# Shaping a minibinder against a DUF4345 protein

The target, a DUF4345 domain-containing protein from Thermoleophilia: MSPADSVPPWIPRMFRAAGVANWLIAAPSMLAPRRSAEVLGAKPPSPPFPMQAWAGMAFMFGFMFQEIAADPLGKRALIRYAWAEKLVSALAISRGFRDGQAPLSSFVLLTLSDWAMIAPFMLAQRRLDQIAAGDTPAAPDQPPAPPAR

The starting binder, 67 residues long: MSEEVKKKAEEVAEAIAKSDDDDDDDTLNKIFNYAILTFYDDGDDYQYAFFIVYFLLFFHLLIYLKK

Predicted starting complex, target first:
């Protein structure tokens, strides 16, 4: 049995979904930054370049998530960049909310989801590191419950 | 955005460019510390801070992949 056969299916599914989510947020922000800010109730950017720049990089992180989904064991070191990206995004949006530049609805929608993904990403990295080291607990093919207490 | 915060970004970028395999986690922590610094910055342009922090993280990823 190869180590790849031990990878729980929730890991590639989660990263595939995360990649799509990044693309759905980033593409409108790149193409229509002022309209996207208005939809979210945020202060329109002037000039639009900084928003377009970070959105372009967020879009490229979407490809990184898809690479992780395609080969979770081989790409497991990239997962630290995945949860780092969510942490950075959550901090930046929280600053926007603190400064009155983003409404509570945008904060709830974008920031809580970003904060919520950090733990599952870290859990996936830990599980994949265990599998790669040969410390494979006989994990079921279902996702583990989030580490909640 | 203050000139001090801009200089700090340049220092982090130089540390990223010079990093090797042993420095990756330490350099990532510098990116996080910069992100926290921008959270307390008194500037009005959070989109620019967002861009810089994303750039530092993306640059670190590219340097890591080059290795």
């Amino acid at each position: 049995m190869s180590p790849a056969d031990s990878v729980p299916p929730w890991i590639p599914r989660m990263f595939r979904a995360a990649g799509v989510a990044n693309w759905l947020i980033a593409a409108p922000s790149m193409l229509a930054p002022r309209r996207s800010a208005e939809v979210l109730g945020a202060k329109p950017p002037s000039p639009p370049f900084p928003m377009q720049a970070w959105a372009g990089m967020a879009f490229m992180f979407g490809f990184m998530f898809q690479e992780i989904a395609a080969d979770p064991l081989g790409k497991r070191a990239l997962i630290r960049y995945a949860w780092a990206e969510k942490l950075v995004s959550a901090l930046a949006i929280s600053r926007g909310f603190r400064d009155g530049q983003a409404p509570l609805s945008s904060f709830v929608l974008l920031t809580l989801s970003d904060w919520a993904m950090i733990a599952p990403f870290m859990l996936a990295q830990r599980r994949l590191d265990q599998i790669a080291a040969g410390d494979t607990p006989a994990a079921p093919d279902q996702p583990p419950a989030p580490p909640a207490r | 955005m203050s000139e001090e915060v801009k200089k700090k970004a340049e220092e982090v970028a130089e540390a990223i460019a010079k990093s090797d395999d042993d420095d990756d986690d330490d350099t990532l922590n510098k990116i996080f510390n910069y992100a926290i610094l921008t959270f307390y910055d008194d500037g009005d342009d959070y989109q620019y801070a967002f861009f810089i922090v994303y750039f530092l993280l993306f640059f670190h990823l590219l340097i890591y992949l080059k290795k």

The site is helical and largely hydrophobic. The binder's third helix lies across the target's Trp54, Met57, Phe61, Tyr81 and Val88, while its second helix runs from the target's Arg80 to Arg95. All structures and binding outcomes here are computer predictions, not measurements.

Each mutant is made from the working design, the best so far, and compared with it. Replaced residues are always the binder's, and the residues they touch are the target's.

## The Arg95 edge and helix 3

Q: Do aspartate 23 to threonine and tyrosine 46 to asparagine help or harm? Asp23, in a loop, has no steady contact; Tyr46 rests against Arg95, Gly96 and Gln101.

A: They help predicted binding, and this becomes the working design. Asn46 keeps only Arg95, while the binder's Phe39 and Phe50 gain Leu91. A smaller residue may let these neighbours settle, though either replacement could be responsible.

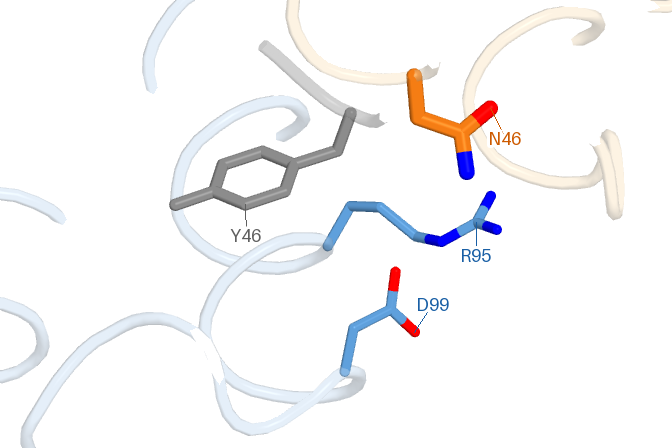
Tyrosine 46 to asparagine near target Arg95 and Asp99, with the old binder overlaid on the new pose: old side chain gray, new orange, target residues blue. Here and below, any dashes link polar atoms that lie close in one sampled model; the text follows the consensus of the predictions, so the two can differ.

Q: Phenylalanine 39 to leucine with leucine 61 to glutamate: better binder, worse or equivalent? Phe39 covers Leu91, Ser94 and Arg95; Leu61 meets Phe61, Met64 and Tyr81.

A: A far worse binder in the model, with no reliable placement. Burying glutamate's charge among hydrophobic residues is probably costly, and losing the ring at 39 may add to that.

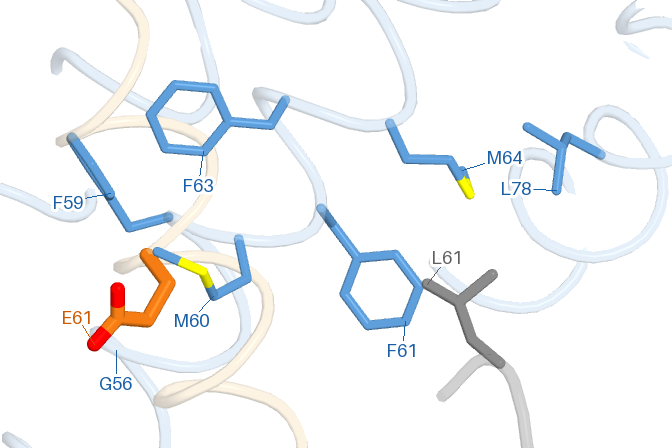
Leucine 61 to glutamate, overlaid on the earlier pose near target Met60, Phe61, Met64 and Leu78.

Q: Could you assess asparagine 46 to tryptophan with phenylalanine 51 to glycine? Asn46 touches Arg95; Phe51 sits against Ala53, Trp54 and Met57.

A: A worse binder, as predicted here. Trp46 spreads over Ala92, Arg95, Gly96 and Gln101, hydrogen bonding to the last, but Gly51 only grazes Trp54 and Met57. Glycine removes packing and tends to weaken helices, which may outweigh anything tryptophan adds.

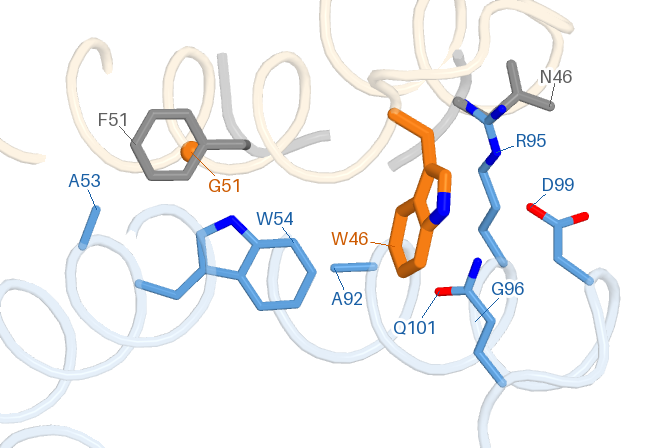
Asparagine 46 to tryptophan and phenylalanine 51 to glycine, with target Ala53, Trp54, Arg95 and Gln101.

## Helix 2 and the surrounding contacts

Q: Before I order leucine 28 to valine with phenylalanine 51 to glycine, do they hurt? Leu28 leans on Arg80 and Tyr81, and Phe51 on Ala53, Trp54 and Met57.

A: Yes, predicted binding suffers badly, and no convincing complex emerges. Gly51 is shared with the previous mutant and is the likelier culprit, although valine's part cannot be separated.

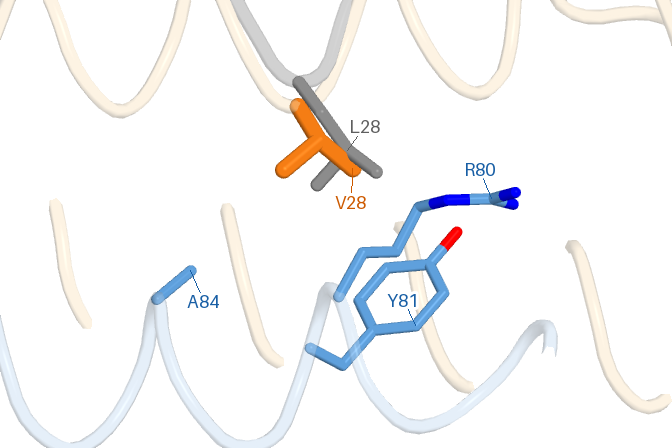
Leucine 28 to valine beside target Arg80, Tyr81 and Ala84.

Q: Where does aspartate 25 to proline with phenylalanine 39 to histidine land? Asp25 forms a salt bridge with Arg80. Phe39 lies on Leu91, Ser94 and Arg95, and its backbone hydrogen bonds to Arg95.

A: Far below the working design in predicted binding, with its position uncertain. Proline cannot make the salt bridge, and histidine is more polar than phenylalanine, so both ends of helix 2 may lose their hold.

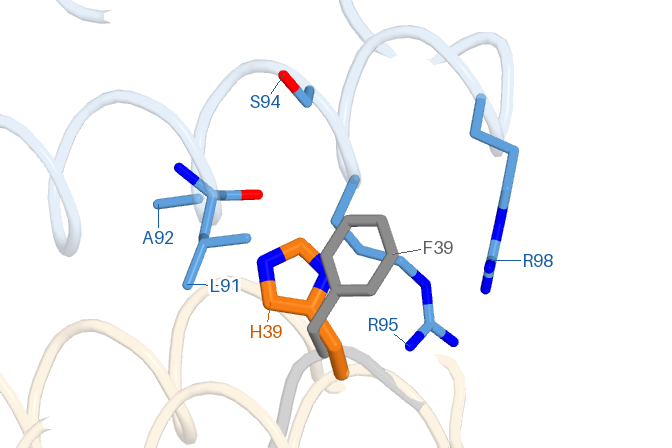
Phenylalanine 39 to histidine, overlaid on the earlier pose near target Leu91, Ser94 and Arg95.

Q: What is your verdict on aspartate 20 to threonine with phenylalanine 51 to glycine? Asp20 is a loop residue without a lasting contact; Phe51 covers Ala53, Trp54 and Met57.

A: A large predicted hindrance, leaving no dependable pose. Gly51 has now fared poorly with three different partners, which suggests that this position needs a side chain.

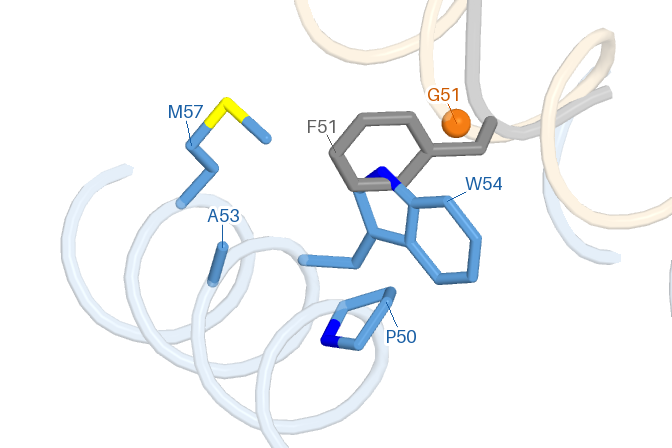
Phenylalanine 51 to glycine beside target Pro50, Ala53, Trp54 and Met57.

Q: Tell me plainly, do leucine 28 to methionine and phenylalanine 58 to isoleucine help or harm? Leu28 contacts Arg80 and Tyr81; Phe58 nestles against Met57, Met60 and Phe61.

A: They greatly harm modelled binding, and the binder cannot be placed with confidence. Both remain hydrophobic, so shape may be the issue: branched isoleucine is a poor copy of a flat ring between methionines. Met28 could also contribute.

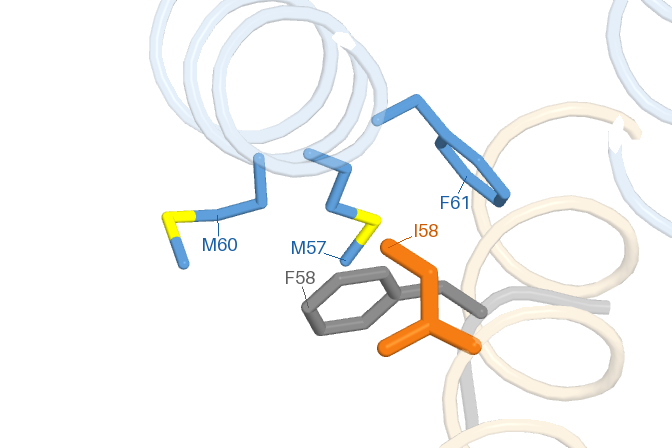
Phenylalanine 58 to isoleucine beside target Met57, Met60 and Phe61.

Q: How would you evaluate threonine 38 to glutamine with tyrosine 40 to glutamate? Both original residues only brush Arg95.

A: A much worse binder by prediction, with no trustworthy pose. Such faint contacts do not explain the loss; an effect on the binder's own fold is possible.

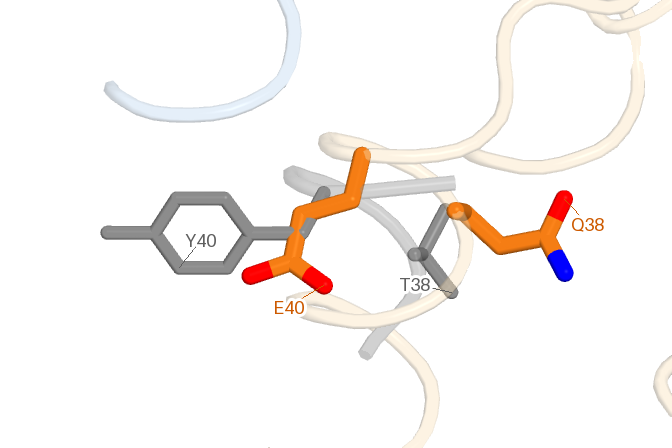
Threonine 38 to glutamine and tyrosine 40 to glutamate, with no target residue close enough to draw.

Q: Do aspartate 24 to proline and asparagine 46 to histidine make a better or worse binder? Asp24 skims Arg80, and Asn46 rests on Arg95.

A: A worse one, the model predicts. Pro24 still skims Arg80, while His46 trades Arg95 for packing and a hydrogen bond with Gln101. Like tryptophan, it reaches Gln101 without an overall gain, though proline may be the burden here.

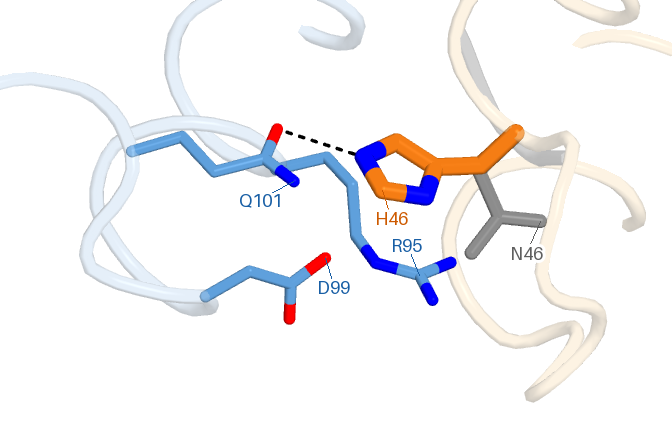
Asparagine 46 to histidine with target Arg95, Asp99 and Gln101.

Q: Would leucine 28 to tyrosine with tyrosine 64 to leucine hurt binding? Leu28 meets Arg80 and Tyr81; Tyr64 lies against Leu78 and Tyr81.

A: Yes, computed binding drops sharply, and no clear pose remains. Tyrosine may be too bulky at 28, or leucine may cover the target's Tyr81 less well than a ring does.

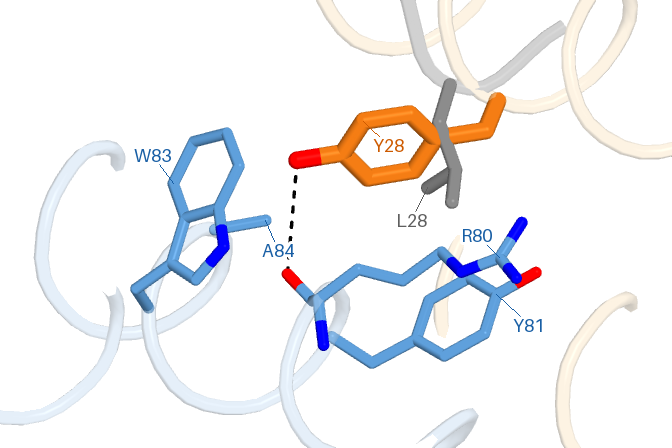
Leucine 28 to tyrosine beside target Arg80, Tyr81, Trp83 and Ala84.

## The patch around Met57

Q: Where does phenylalanine 51 to leucine with phenylalanine 55 to tyrosine land against the working design? Phe51 contacts Ala53, Trp54 and Met57; Phe55 touches Met57.

A: On par in predicted binding, so neither is kept. Leu51 packs against Pro50, Ala53 and Trp54, and Tyr55 retains Met57. Set beside the glycine mutants, this suggests that 51 needs hydrophobic bulk but can do without a ring.

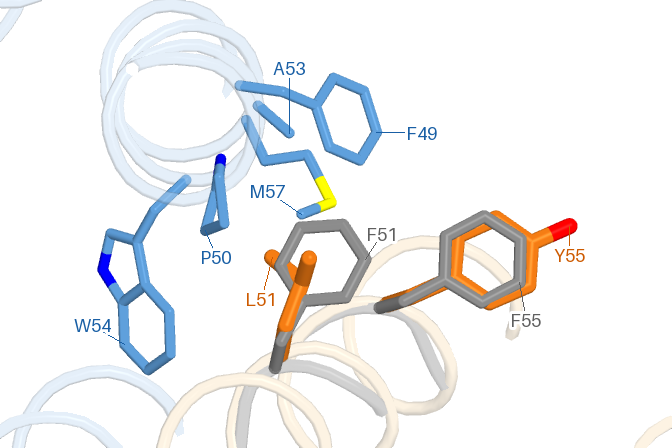
Phenylalanine 51 to leucine and phenylalanine 55 to tyrosine, with target Pro50, Ala53, Trp54 and Met57.

Q: Are phenylalanine 58 to tyrosine and leucine 65 to aspartate a help, a hindrance or neither? Phe58 sits among Met57, Met60 and Phe61; Leu65 just reaches Leu78.

A: A severe hindrance in the model, which finds no firm placement. As with isoleucine, the patch at 58 may suit phenylalanine better, this time because tyrosine brings a hydroxyl into it. A new charge near the target's Leu78 could matter too.

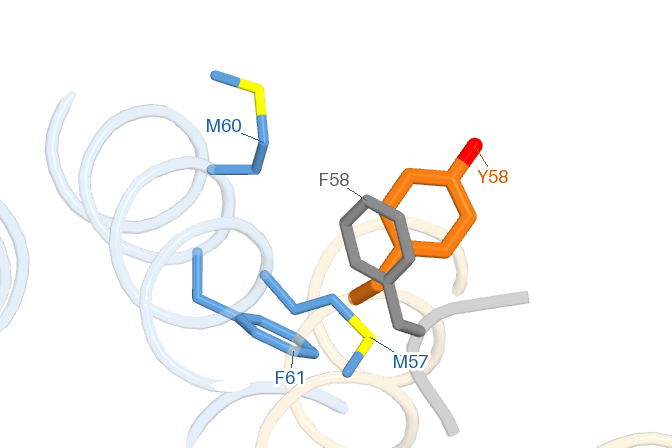
Phenylalanine 58 to tyrosine, overlaid on the earlier pose beside target Met57, Met60 and Phe61.

## From the binder's loop to the Trp83 helix

Q: Do tyrosine 34 to leucine and glycine 43 to aspartate help or harm? Tyr34 has no regular target contact, and Gly43, in a loop, grazes Arg95.

A: They help, by prediction, and both enter the working design. Leu34 stays off the target and Asp43 only grazes Arg95, but the binder's Asn46 gains a hydrogen bond to Asp99. The effect is probably indirect, since that bond also appears in the Leu51 mutant without a gain.

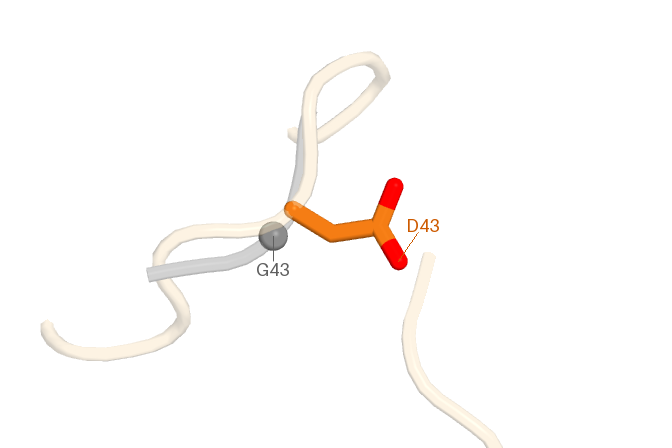
Glycine 43 to aspartate, with no target residue near enough to show.

Q: Leucine 28 to valine with phenylalanine 32 to alanine: better, worse or equivalent? Leu28 touches Arg80 and Tyr81; Phe32 touches Trp83 and Ala84.

A: A better predicted binder, and the new working design. Val28 keeps both contacts and adds Trp83, Ala32 retains Trp83, and the binder's Ala35 now meets Val88. Trimming the pair may let helix 2 sit closer. This also points to Gly51 as the problem in the earlier Val28 mutant.

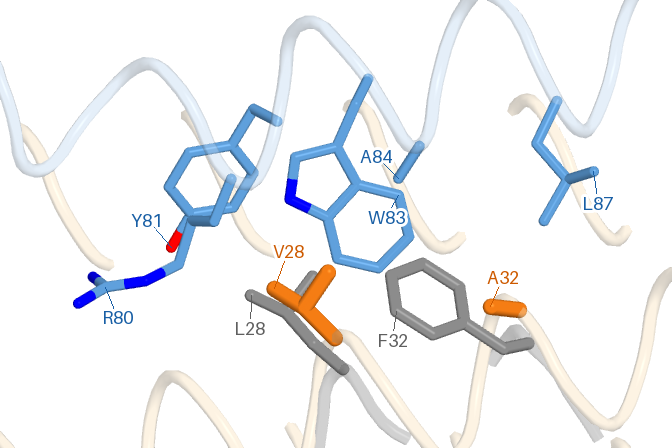
Leucine 28 to valine and phenylalanine 32 to alanine, with target Arg80, Tyr81, Trp83, Ala84 and Leu87.

Q: Could you assess alanine 32 to isoleucine with aspartate 42 to alanine? Ala32 rests on Trp83, while Asp42 lightly touches Arg95.

A: Predicted binding stays comparable, and the working design stands. Ile32 adds Ala84 and Leu87, and Ala42 still brushes Arg95. The binder's Asp24 gains a salt bridge with Arg80, but its Ala35 loses Val88, so gains and losses may cancel.

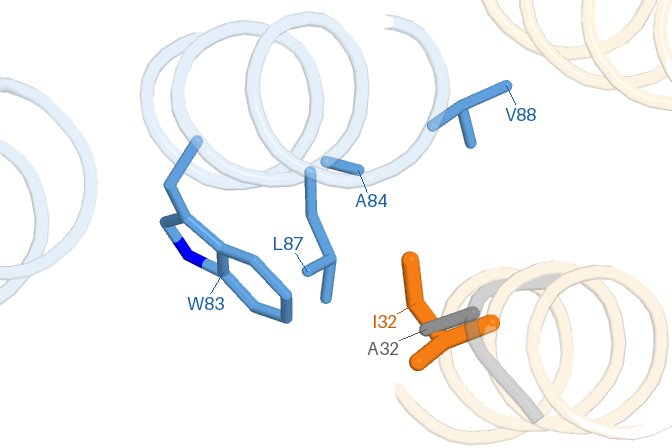
Alanine 32 to isoleucine beside target Trp83, Ala84, Leu87 and Val88.

Q: Before I order phenylalanine 50 to isoleucine with leucine 57 to phenylalanine, do they hurt? Phe50 contacts Trp54, Leu91, Ala92 and Arg95; Leu57 fits among Phe61, Tyr81, Ala84 and Glu85.

A: Yes, modelled binding falls steeply, with no credible pose. Both positions bridge two target helices, so isoleucine may leave a gap, phenylalanine may crowd its pocket, or both.

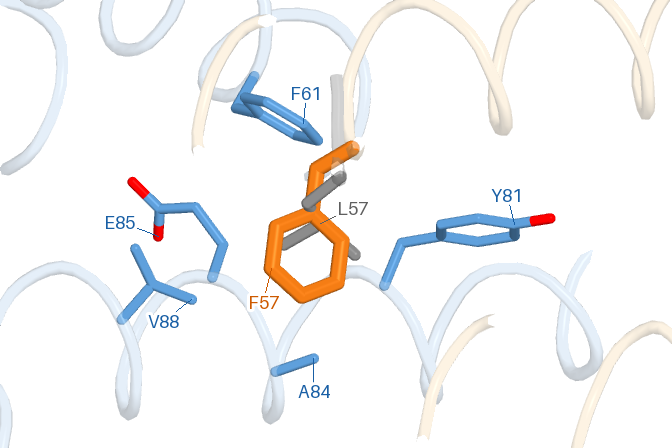
Leucine 57 to phenylalanine among target Phe61, Tyr81, Ala84, Glu85 and Val88.

## The whole interface

The best design carries Thr23, Val28, Ala32, Leu34, Asp43 and Asn46. It is predicted to bind far better than the start, with a confidently modelled interface.

Its sequence: MSEEVKKKAEEVAEAIAKSDDDTDDDTVNKIANLAILTFYDDDDDNQYAFFIVYFLLFFHLLIYLKK

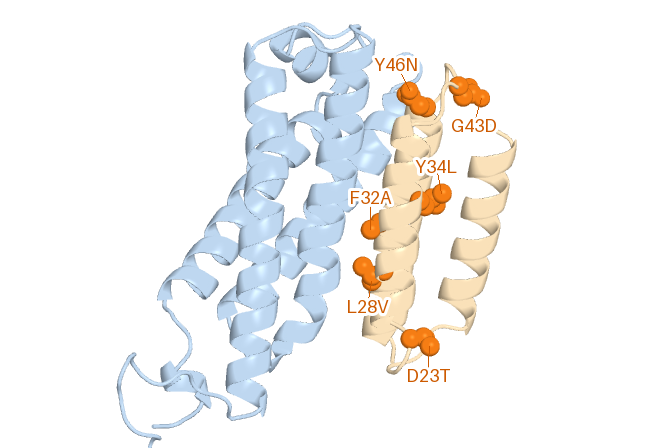
The final complex, with the target pale blue, the binder pale orange and side chains changed from the start as orange spheres.

The predictions favor a hydrophobic face on binder helix 3: phenylalanine at 50 and 58, leucine at 57 and 61, and phenylalanine or leucine at 51. The binder's Tyr54, His60 and Tyr64 complete it, with Tyr54 hydrogen bonding to the target's Glu85 and His60 to its Tyr81, though those two are never varied.

On binder helix 2, they favor Asp25 facing the target's Arg80, Phe39 against its Leu91 and Arg95, valine at 28, and alanine or isoleucine at 32. Just beyond the loop, asparagine at 46 accompanies better results than aromatic residues do.

Since every replacement comes paired, each warning is an inference. The predictions argue against glycine at binder position 51, charge at 61, proline at 24 or 25, and reshaping the closely packed residues at 39, 50, 57 and 58.